Our target was a DUF86 domain-containing protein from Chloroflexota.

Target sequence: MKSTTKLLHDMLNAIEAIEIYALLSYDVFLADEKTQDAIMYNLIILGEAANQISDDFQTKYPEIPWSSIIGTRNIIIHGYDQVKLQIVWDIIEKNLKLLKVDLFKIIHSND

Starting antibody Fv, with heavy chain (HC) and light chain (LC) each numbered sequentially: VH: QVQLVQSGAEVKKPGASVKVSCKASGYDLKDFSIHWVRQAPGQGLEWMGYIDAEKGKTKYNEKFKGKATMTSDTSASTAYMELSSLRSDDTAVYYCAREGPFTRALLYWGQGTTVTVSS VL: DIVMTQSPSTLSASVGDRVTITCKASQSISKYLAWYQQKPGKAPKLLISDANHLQSGVPSRFSGSGSGTEFTLTISSLQPDDFATYFCQQTYSGTTTFGQGTKLEIK

Modelled complex:
């Protein structure tokens, strides 16, 4: 059984892994199927960790898009071959940075 | 391609009720919550609440508690919003909407259902 | 509830103009702010999420900026298709709220 703190670190670690795999350009991402699969796997890990965090904790931090993070995992699992790579890249480039900052603050807040 | 298709316009008398449907396609209804947003004539947008079809959980804007009831039928890929004890100031367009990936912003919208309450 | 206040309420402008619409939050909402465009008889269309994330298929003349309590939507060179009503939305709290809208009219 994983604690909320462990689950939050799992989310942060998945984001950091994605950032490492996405250091290069969009054009390199489009051409490298191994990198695509590694990023998609870590998006699933991110969403699974979010899904295990309690409703009470999620309500305490409503600015985090818990439902759409989990929903994105569901779409990847249910239709992996149909996932649009532009949407994946937009998540990496635009959404993960804010999420990472907020997760860091939550993990270290009220200490 | 994600689509939300709503039921047709309704004309009701004060005191009646109405049930608006929102049929989802292009994804599994359980994967994302459905939000409801109202827009009175010439007015702005007002968030009413959401339903999470997977967990069977709802959250309502306090203004609409007791007025609106949100349900879903996952086998029909359809969310519902029922308004009870209708008054003339319930006349509005009612939208269903879904979040985009990794955001609480509403990316996909139904076409809207006009509910008119008049005597 | 977090109150979102837009200004101006109505804006008259000509094709080619640079237009700025402001949205103020009653408390800090970080970057959790979305912008929508709505044309008469149509559903709102998401233009921007997270203050400055332009949605796919939205023209690059649209941009957003801001954080904390003050946010702007900018249209760099107004086109005929841009005459519409614009709404901001805070996506920070569990009870999300919209601004009252800004109607952009042809001069």
């Amino acid at each position: 059984m994983k604690s909320t703190t462990k689950l939050l670190h799992d989310m942060l670690n998945a984001i950091e892994a994605i950032e490492i795999y996405a250091l290069l350009s969009y054009d390199v991402f489009l051409a490298d199927e191994k990198t695509q699969d590694a990023i998609m796997y870590n998006l699933i890990i991110l969403g699974e960790a979010a899904n295990q965090i309690s409703d009470d904790f999620q309500t305490k931090y409503p600015e985090i898009p818990w439902s759409s993070i989990i929903g994105t995992r569901n779409i990847i699992i249910h239709g992996y071959d149909q996932v649009k790579l532009q949407i994946v890249w937009d998540i990496i480039e635009k959404n993960l940075k804010l999420l990472k900052v907020d997760l860091f603050k939550i993990i270290h807040s009220n200490d | 391609q994600v689509q939300l298709v709503q039921s047709g316009a309704e004309v009701k008398k004060p005191g009646a009720s109405v049930k608006v449907s929102c049929k989802a396609s292009g994804y599994d209804l359980k994967d994302f919550s459905i939000h409801w947003v109202r827009q009175a004539p010439g007015q702005g947008l007002e968030w009413m609440g959401y339903i999470d079809a997977e967990k069977g959980k709802t959250k309502y804007n306090e203004k609409f508690k007791g007025k609106a009831t949100m349900t879903s039928d996952t086998s029909a890929s359809t969310a519902y919003m029922e308004l009870s004890s209708l008054r003339s100031d319930d006349t509005a367009v009612y939208y269903c909407a879904r979040e985009g990936p990794f955001t609480r912003a509403l990316l996909y919208w139904g076409q809207g259902t006009t509910v008119t309450v008049s005597s | 509830d977090i109150v979102m206040t837009q200004s101006p309420s109505t804006l008259s402008a000509s094709v080619g103009d640079r237009v700025t619409i402001t949205c103020k939050a009653s408390q800090s909402i970080s970057k959790y702010l979305a912008w929508y465009q709505q044309k008469p008889g149509k559903a709102p269309k998401l233009l921007i999420s997270d203050a400055n994330h332009l949605q796919s298929g939205v023209p690059s003349r649209f941009s957003g900026s801001g954080s904390g309590t003050e946010f702007t939507l900018t249209i760099s060179s107004l086109q005929p298709d841009d005459f519409a009503t614009y709404f901001c939305q805070q996506t920070y709290s569990g009870t999300t709220t919209f601004g009252q809208g800004t109607k952009l009219e042809i001069k």

Every structure and binding outcome here was a computed prediction, with no experiment behind it.

The first variant combined HC F32L, G100S and P101N with LC T91R, which rendered the binder far less sticky in the prediction. HC F32 had rested against target S68, G71 and I75, and HC P101 against target I87 and I91, while the other two positions only grazed the surface. The variant could not be placed reliably. Lost hydrophobic contact was a plausible cause, but no single mutation could be blamed, and the start remained the working design.

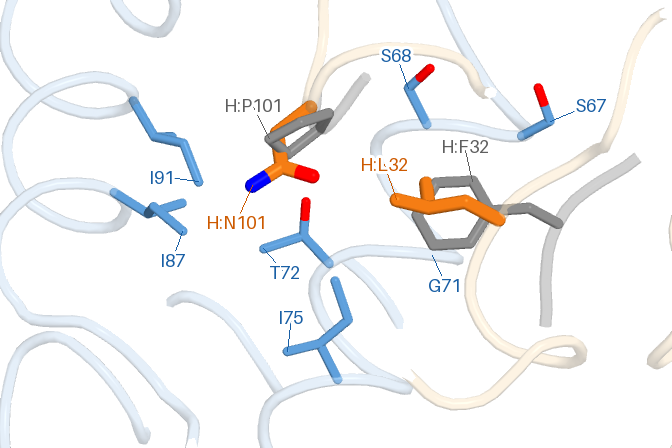
HC F32L and P101N near target I75, I87 and I91, with old side chains gray, new ones orange and target residues blue. Each close-up shows one of several predicted models, with close polar atoms joined by dashes; only those that persist from model to model count as bonds in the text.

The LC Y32W variant's predicted grip was looser than before. The tyrosine had lain against target E63, L98 and D102, hydrogen bonding to D102. Tryptophan, lacking that hydroxyl, instead touched target E63 and P65 and bonded to the E63 backbone, while LC Y92 lost its own bond there. It seemed a poor exchange, and tyrosine stayed.

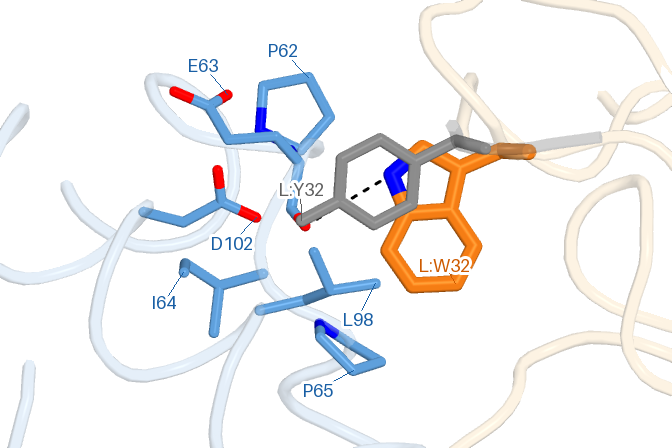
LC Y32W among target E63, P65, L98 and D102.

What HC E99R did to predicted binding was weaken it severely. The glutamate had hydrogen bonded to target S67, and with arginine no trustworthy complex emerged. A longer side chain of opposite charge probably did not fit there.

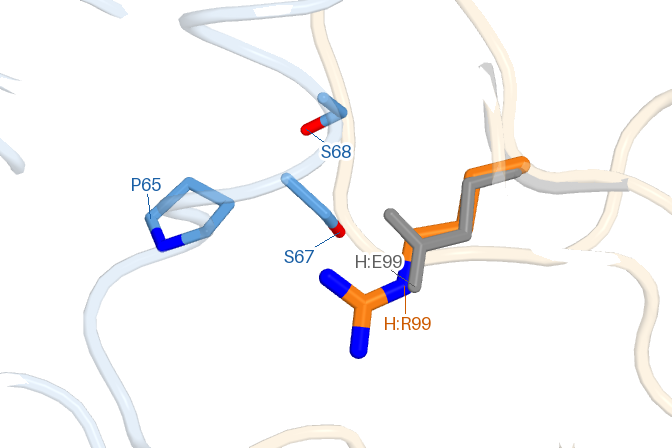
HC E99R overlaid on the earlier pose, beside target P65, S67 and S68.

Once HC D31Q, R98E and E99M and LC K31F were made, the binder was expected to grip far more loosely than the working design. HC D31 and E99 had hydrogen bonded to target N74 and S67, respectively, whereas the other two had little or no steady contact. Without a dependable structure, the damage could not be apportioned.

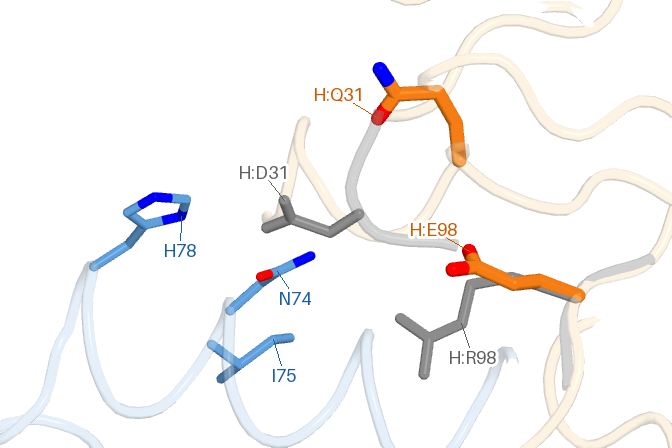
HC D31Q and R98E overlaid on the earlier pose, with target N74, I75 and H78.

Next, HC G100D and P101E with LC S30I and H53P rendered the modelled binder much less sticky, with no clear binding position. HC P101 had met target I87 and I91, and LC H53 had leaned on target K94. Bringing two carboxylates toward those isoleucines may have been costly, since charges resist burial.

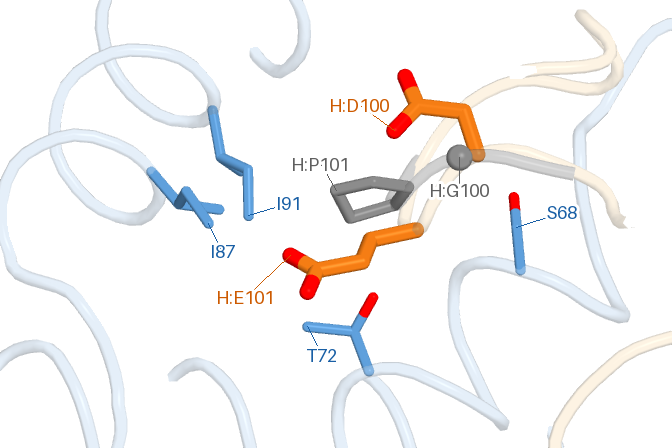
HC P101E and G100D overlaid on the earlier pose, near target S68, I87 and I91.

With HC E99V, P101H and F102N and LC G94S, the computed grip was far looser than before. HC F102 had nestled among target L43, L46, I69, T72, I91, N95, L96 and L99, a largely hydrophobic pocket. A small, polar asparagine seemed ill suited to it, though the neighboring contacts were mutated too and the new arrangement was uncertain.

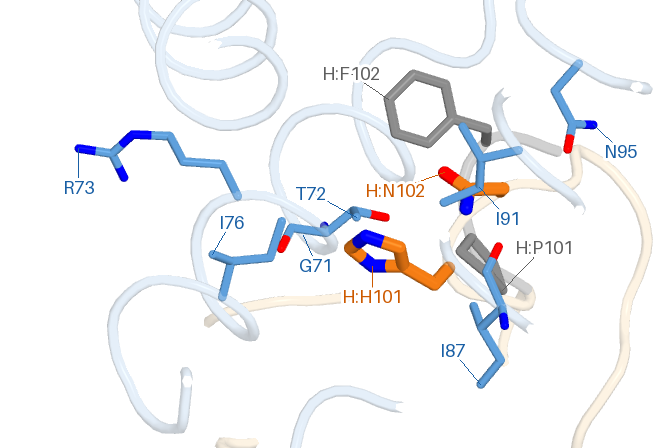
HC F102N and P101H overlaid on the earlier pose, near target T72, I87, I91 and N95.

What HC F102Q alone did to modelled binding was weaken it drastically, leaving no credible complex. Here the position was isolated. The pocket's leucines and isoleucines apparently needed the ring's nonpolar bulk, which a flexible amide could not supply.

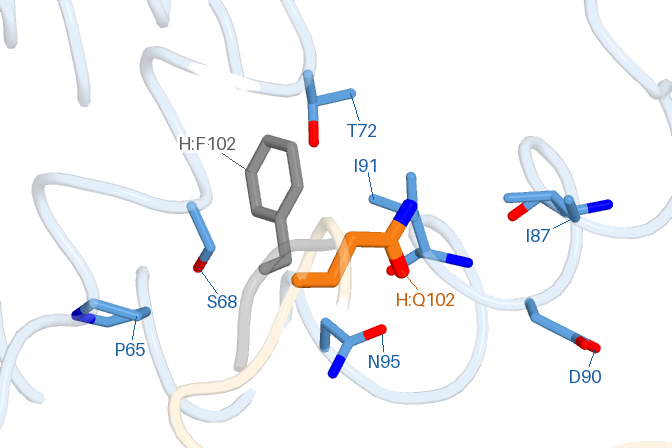
HC F102Q overlaid on the earlier pose, near target S68, T72, I91 and N95.

Once HC F32H and R98W and LC Y92E and G94I were in, the binder was predicted to hold more loosely than the working design. HC H32 gave up the phenylalanine's contacts and merely brushed target S67. LC E92 lost the backbone bond to target E63 and set a negative charge beside it. These costs probably outweighed gains such as LC I94 reaching target T59 and P62. HC 98 remained out of steady contact.

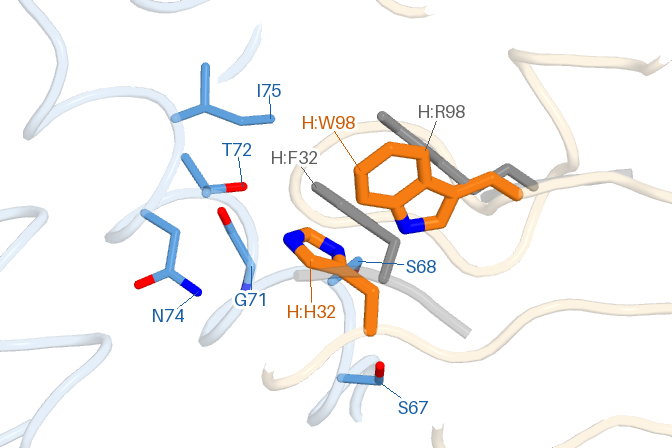
HC F32H and R98W with target S67, S68, G71 and I75.

HC E54D, K55G and F102N with LC D50E made the binder far less sticky by computation, and its placement became unreliable. HC K55 had formed a salt bridge with target D55, and LC D50 had touched target L98. Still, judging from the glutamine variant, removing HC F102 may have been enough.

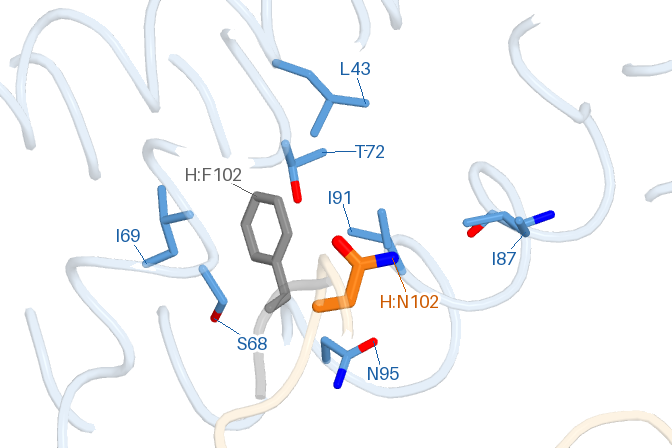
HC F102N overlaid on the earlier pose, near target L43, I69, T72 and I91.

The LC S30R variant's predicted grip was tighter than before. Serine had only skimmed target L98, but arginine reached target D102 and formed a salt bridge, which apparently outweighed the nearby positive charge of target K105. Elsewhere, the hydrogen bond to target S67 passed from HC E99 to HC S33. This became the working design.

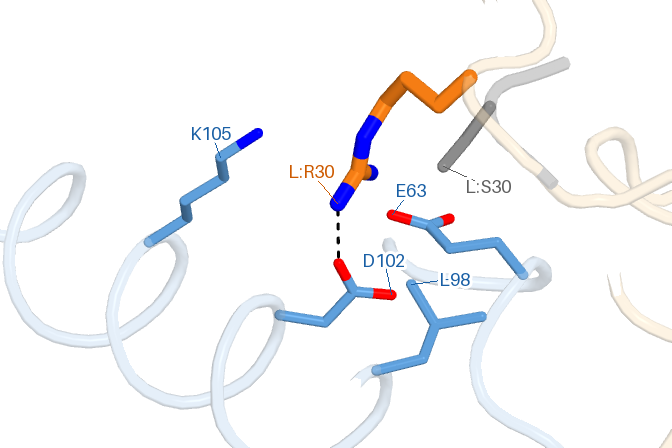
LC S30R with target L98, D102 and K105.

What HC D31Q, S33N and T103I with LC S56H did to expected binding was weaken it greatly. The three HC residues had hydrogen bonded to target N74, S67 and S68, respectively, while LC S56 had hardly made contact. Disturbing that polar network was a possible cause, with no reliable structure to confirm it.

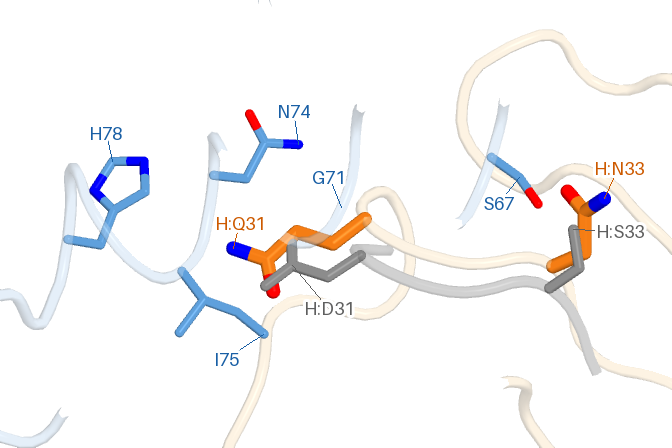
HC D31Q and S33N near target S67, N74 and H78.

Once HC G100N, T103S and R104S and LC L54V were made, the modelled hold was far looser than the working design's. HC G100 and T103 had made backbone hydrogen bonds to target S68, as had LC L54 to target K94, and HC R104 had engaged target P62 and P65. No convincing complex remained, perhaps because the loop carrying HC F102 had changed shape.

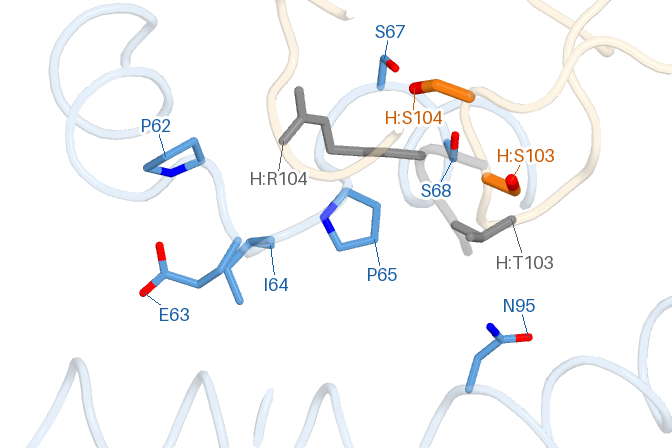
HC R104S and T103S near target P62, P65 and S68.

LC Q55D left the binder about as sticky as before in the prediction. Glutamine had scarcely reached target K94, and the shorter aspartate made no lasting contact despite its complementary charge. It was not kept.

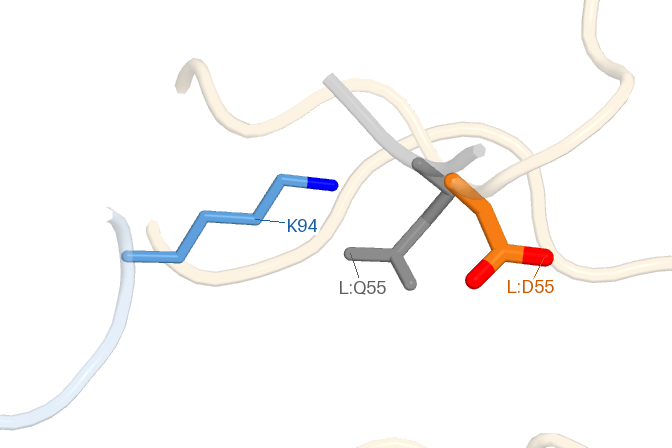
LC Q55D and target K94.

With HC F32V and P101Y and LC S56G and G94Y, the computed grip was tighter than before. HC Y101 kept proline's contacts with target I87 and I91 and added T72 and I75. LC Y94 lay against target T59 and P62, where glycine had hardly reached. Meanwhile, HC V32 lost target S68, LC G56 made no steady contact, and HC D31 gained a hydrogen bond to target H78. The new rings plausibly helped by covering more surface, although neither was tested alone. All four mutations entered the working design.

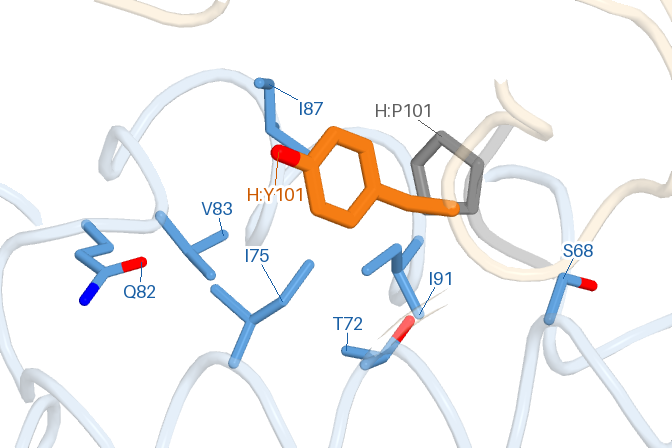
HC P101Y among target T72, I75, I87 and I91.

What LC H53N did to predicted binding was leave it essentially as it was. Asparagine still rested on target K94 and added a hydrogen bond to its backbone, perhaps only replacing a bond to water. Histidine stayed.

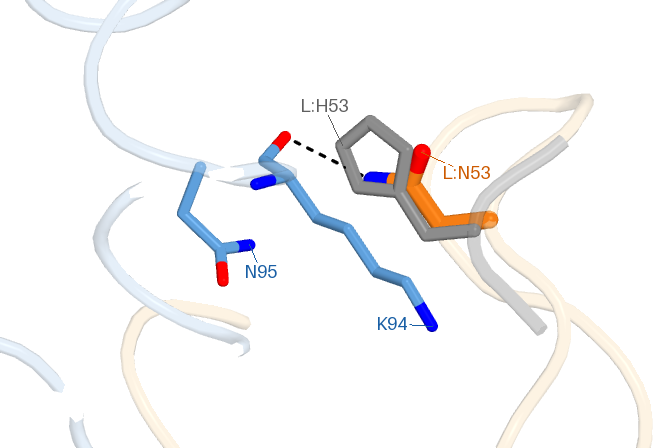
LC H53N beside target K94 and N95.

Once HC V32F was made, the binder was expected to grip more tightly than the working design. The restored phenylalanine kept target G71 and I75 and regained S68. HC F102 also gained a backbone bond to target S68, though HC Y101 lost touch with target I75. The ring seemed to fill this spot better, so the earlier set had probably improved in spite of its valine. This mutation was carried forward.

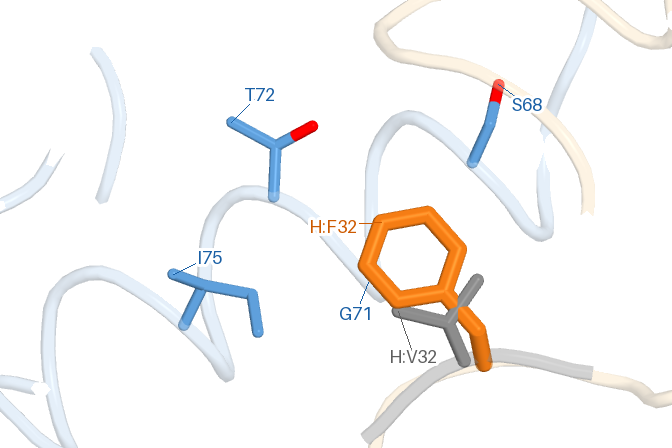
HC V32F with target S68, G71 and I75.

LC Y94L rendered the modelled binder neither noticeably more nor less sticky. In this comparison both side chains sat against target P62, suggesting that the contact did not require a ring. Tyrosine was retained.

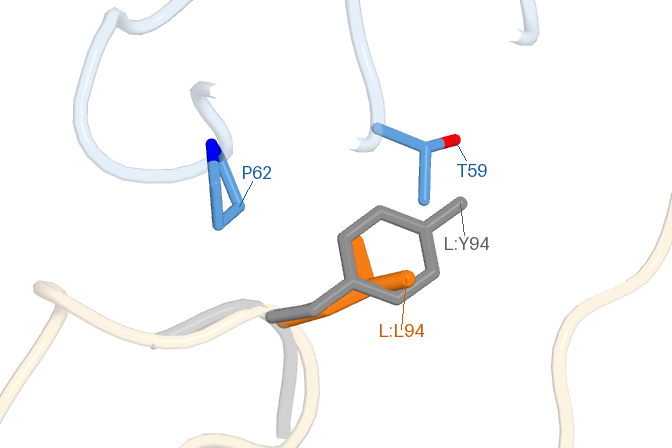
LC Y94L near target T59 and P62.

The best design overall therefore carried HC P101Y and LC S30R, S56G and G94Y, with HC F32 back in place. It was predicted to bind far better than the start, through a confidently modelled interface.

Its sequence was: VH: QVQLVQSGAEVKKPGASVKVSCKASGYDLKDFSIHWVRQAPGQGLEWMGYIDAEKGKTKYNEKFKGKATMTSDTSASTAYMELSSLRSDDTAVYYCAREGYFTRALLYWGQGTTVTVSS VL: DIVMTQSPSTLSASVGDRVTITCKASQSIRKYLAWYQQKPGKAPKLLISDANHLQGGVPSRFSGSGSGTEFTLTISSLQPDDFATYFCQQTYSYTTTFGQGTKLEIK

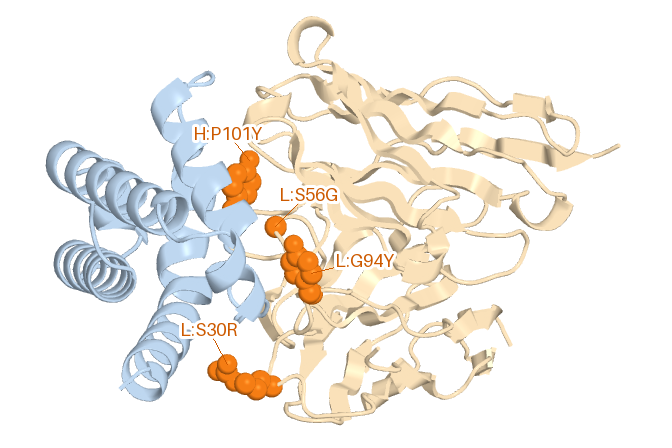
The final complex, with the target pale blue, the binder pale orange and side chains differing from the start as orange spheres.

So what did this target want? The predictions favored an aromatic core, with HC F102 in the hydrophobic pocket, HC F32 against target S68, G71 and I75, and, less certainly, HC Y101 over target T72, I87 and I91. At target D102, they favored arginine at LC 30 for a salt bridge and tyrosine at LC 32 for a hydrogen bond. Around these, the best design kept polar contacts from HC D31, K55, K57, E99, T103 and R104, and held LC Y92 against target E63. Tyrosine or leucine served at LC 94.

The predictions argued against a polar amide at HC 102, arginine at HC 99, valine in place of HC F32, and tryptophan at LC 32. More tentatively, because these came only in combinations, they discouraged replacing HC G100 and putting acidic side chains beside target E63 or the patch at target I87 and I91.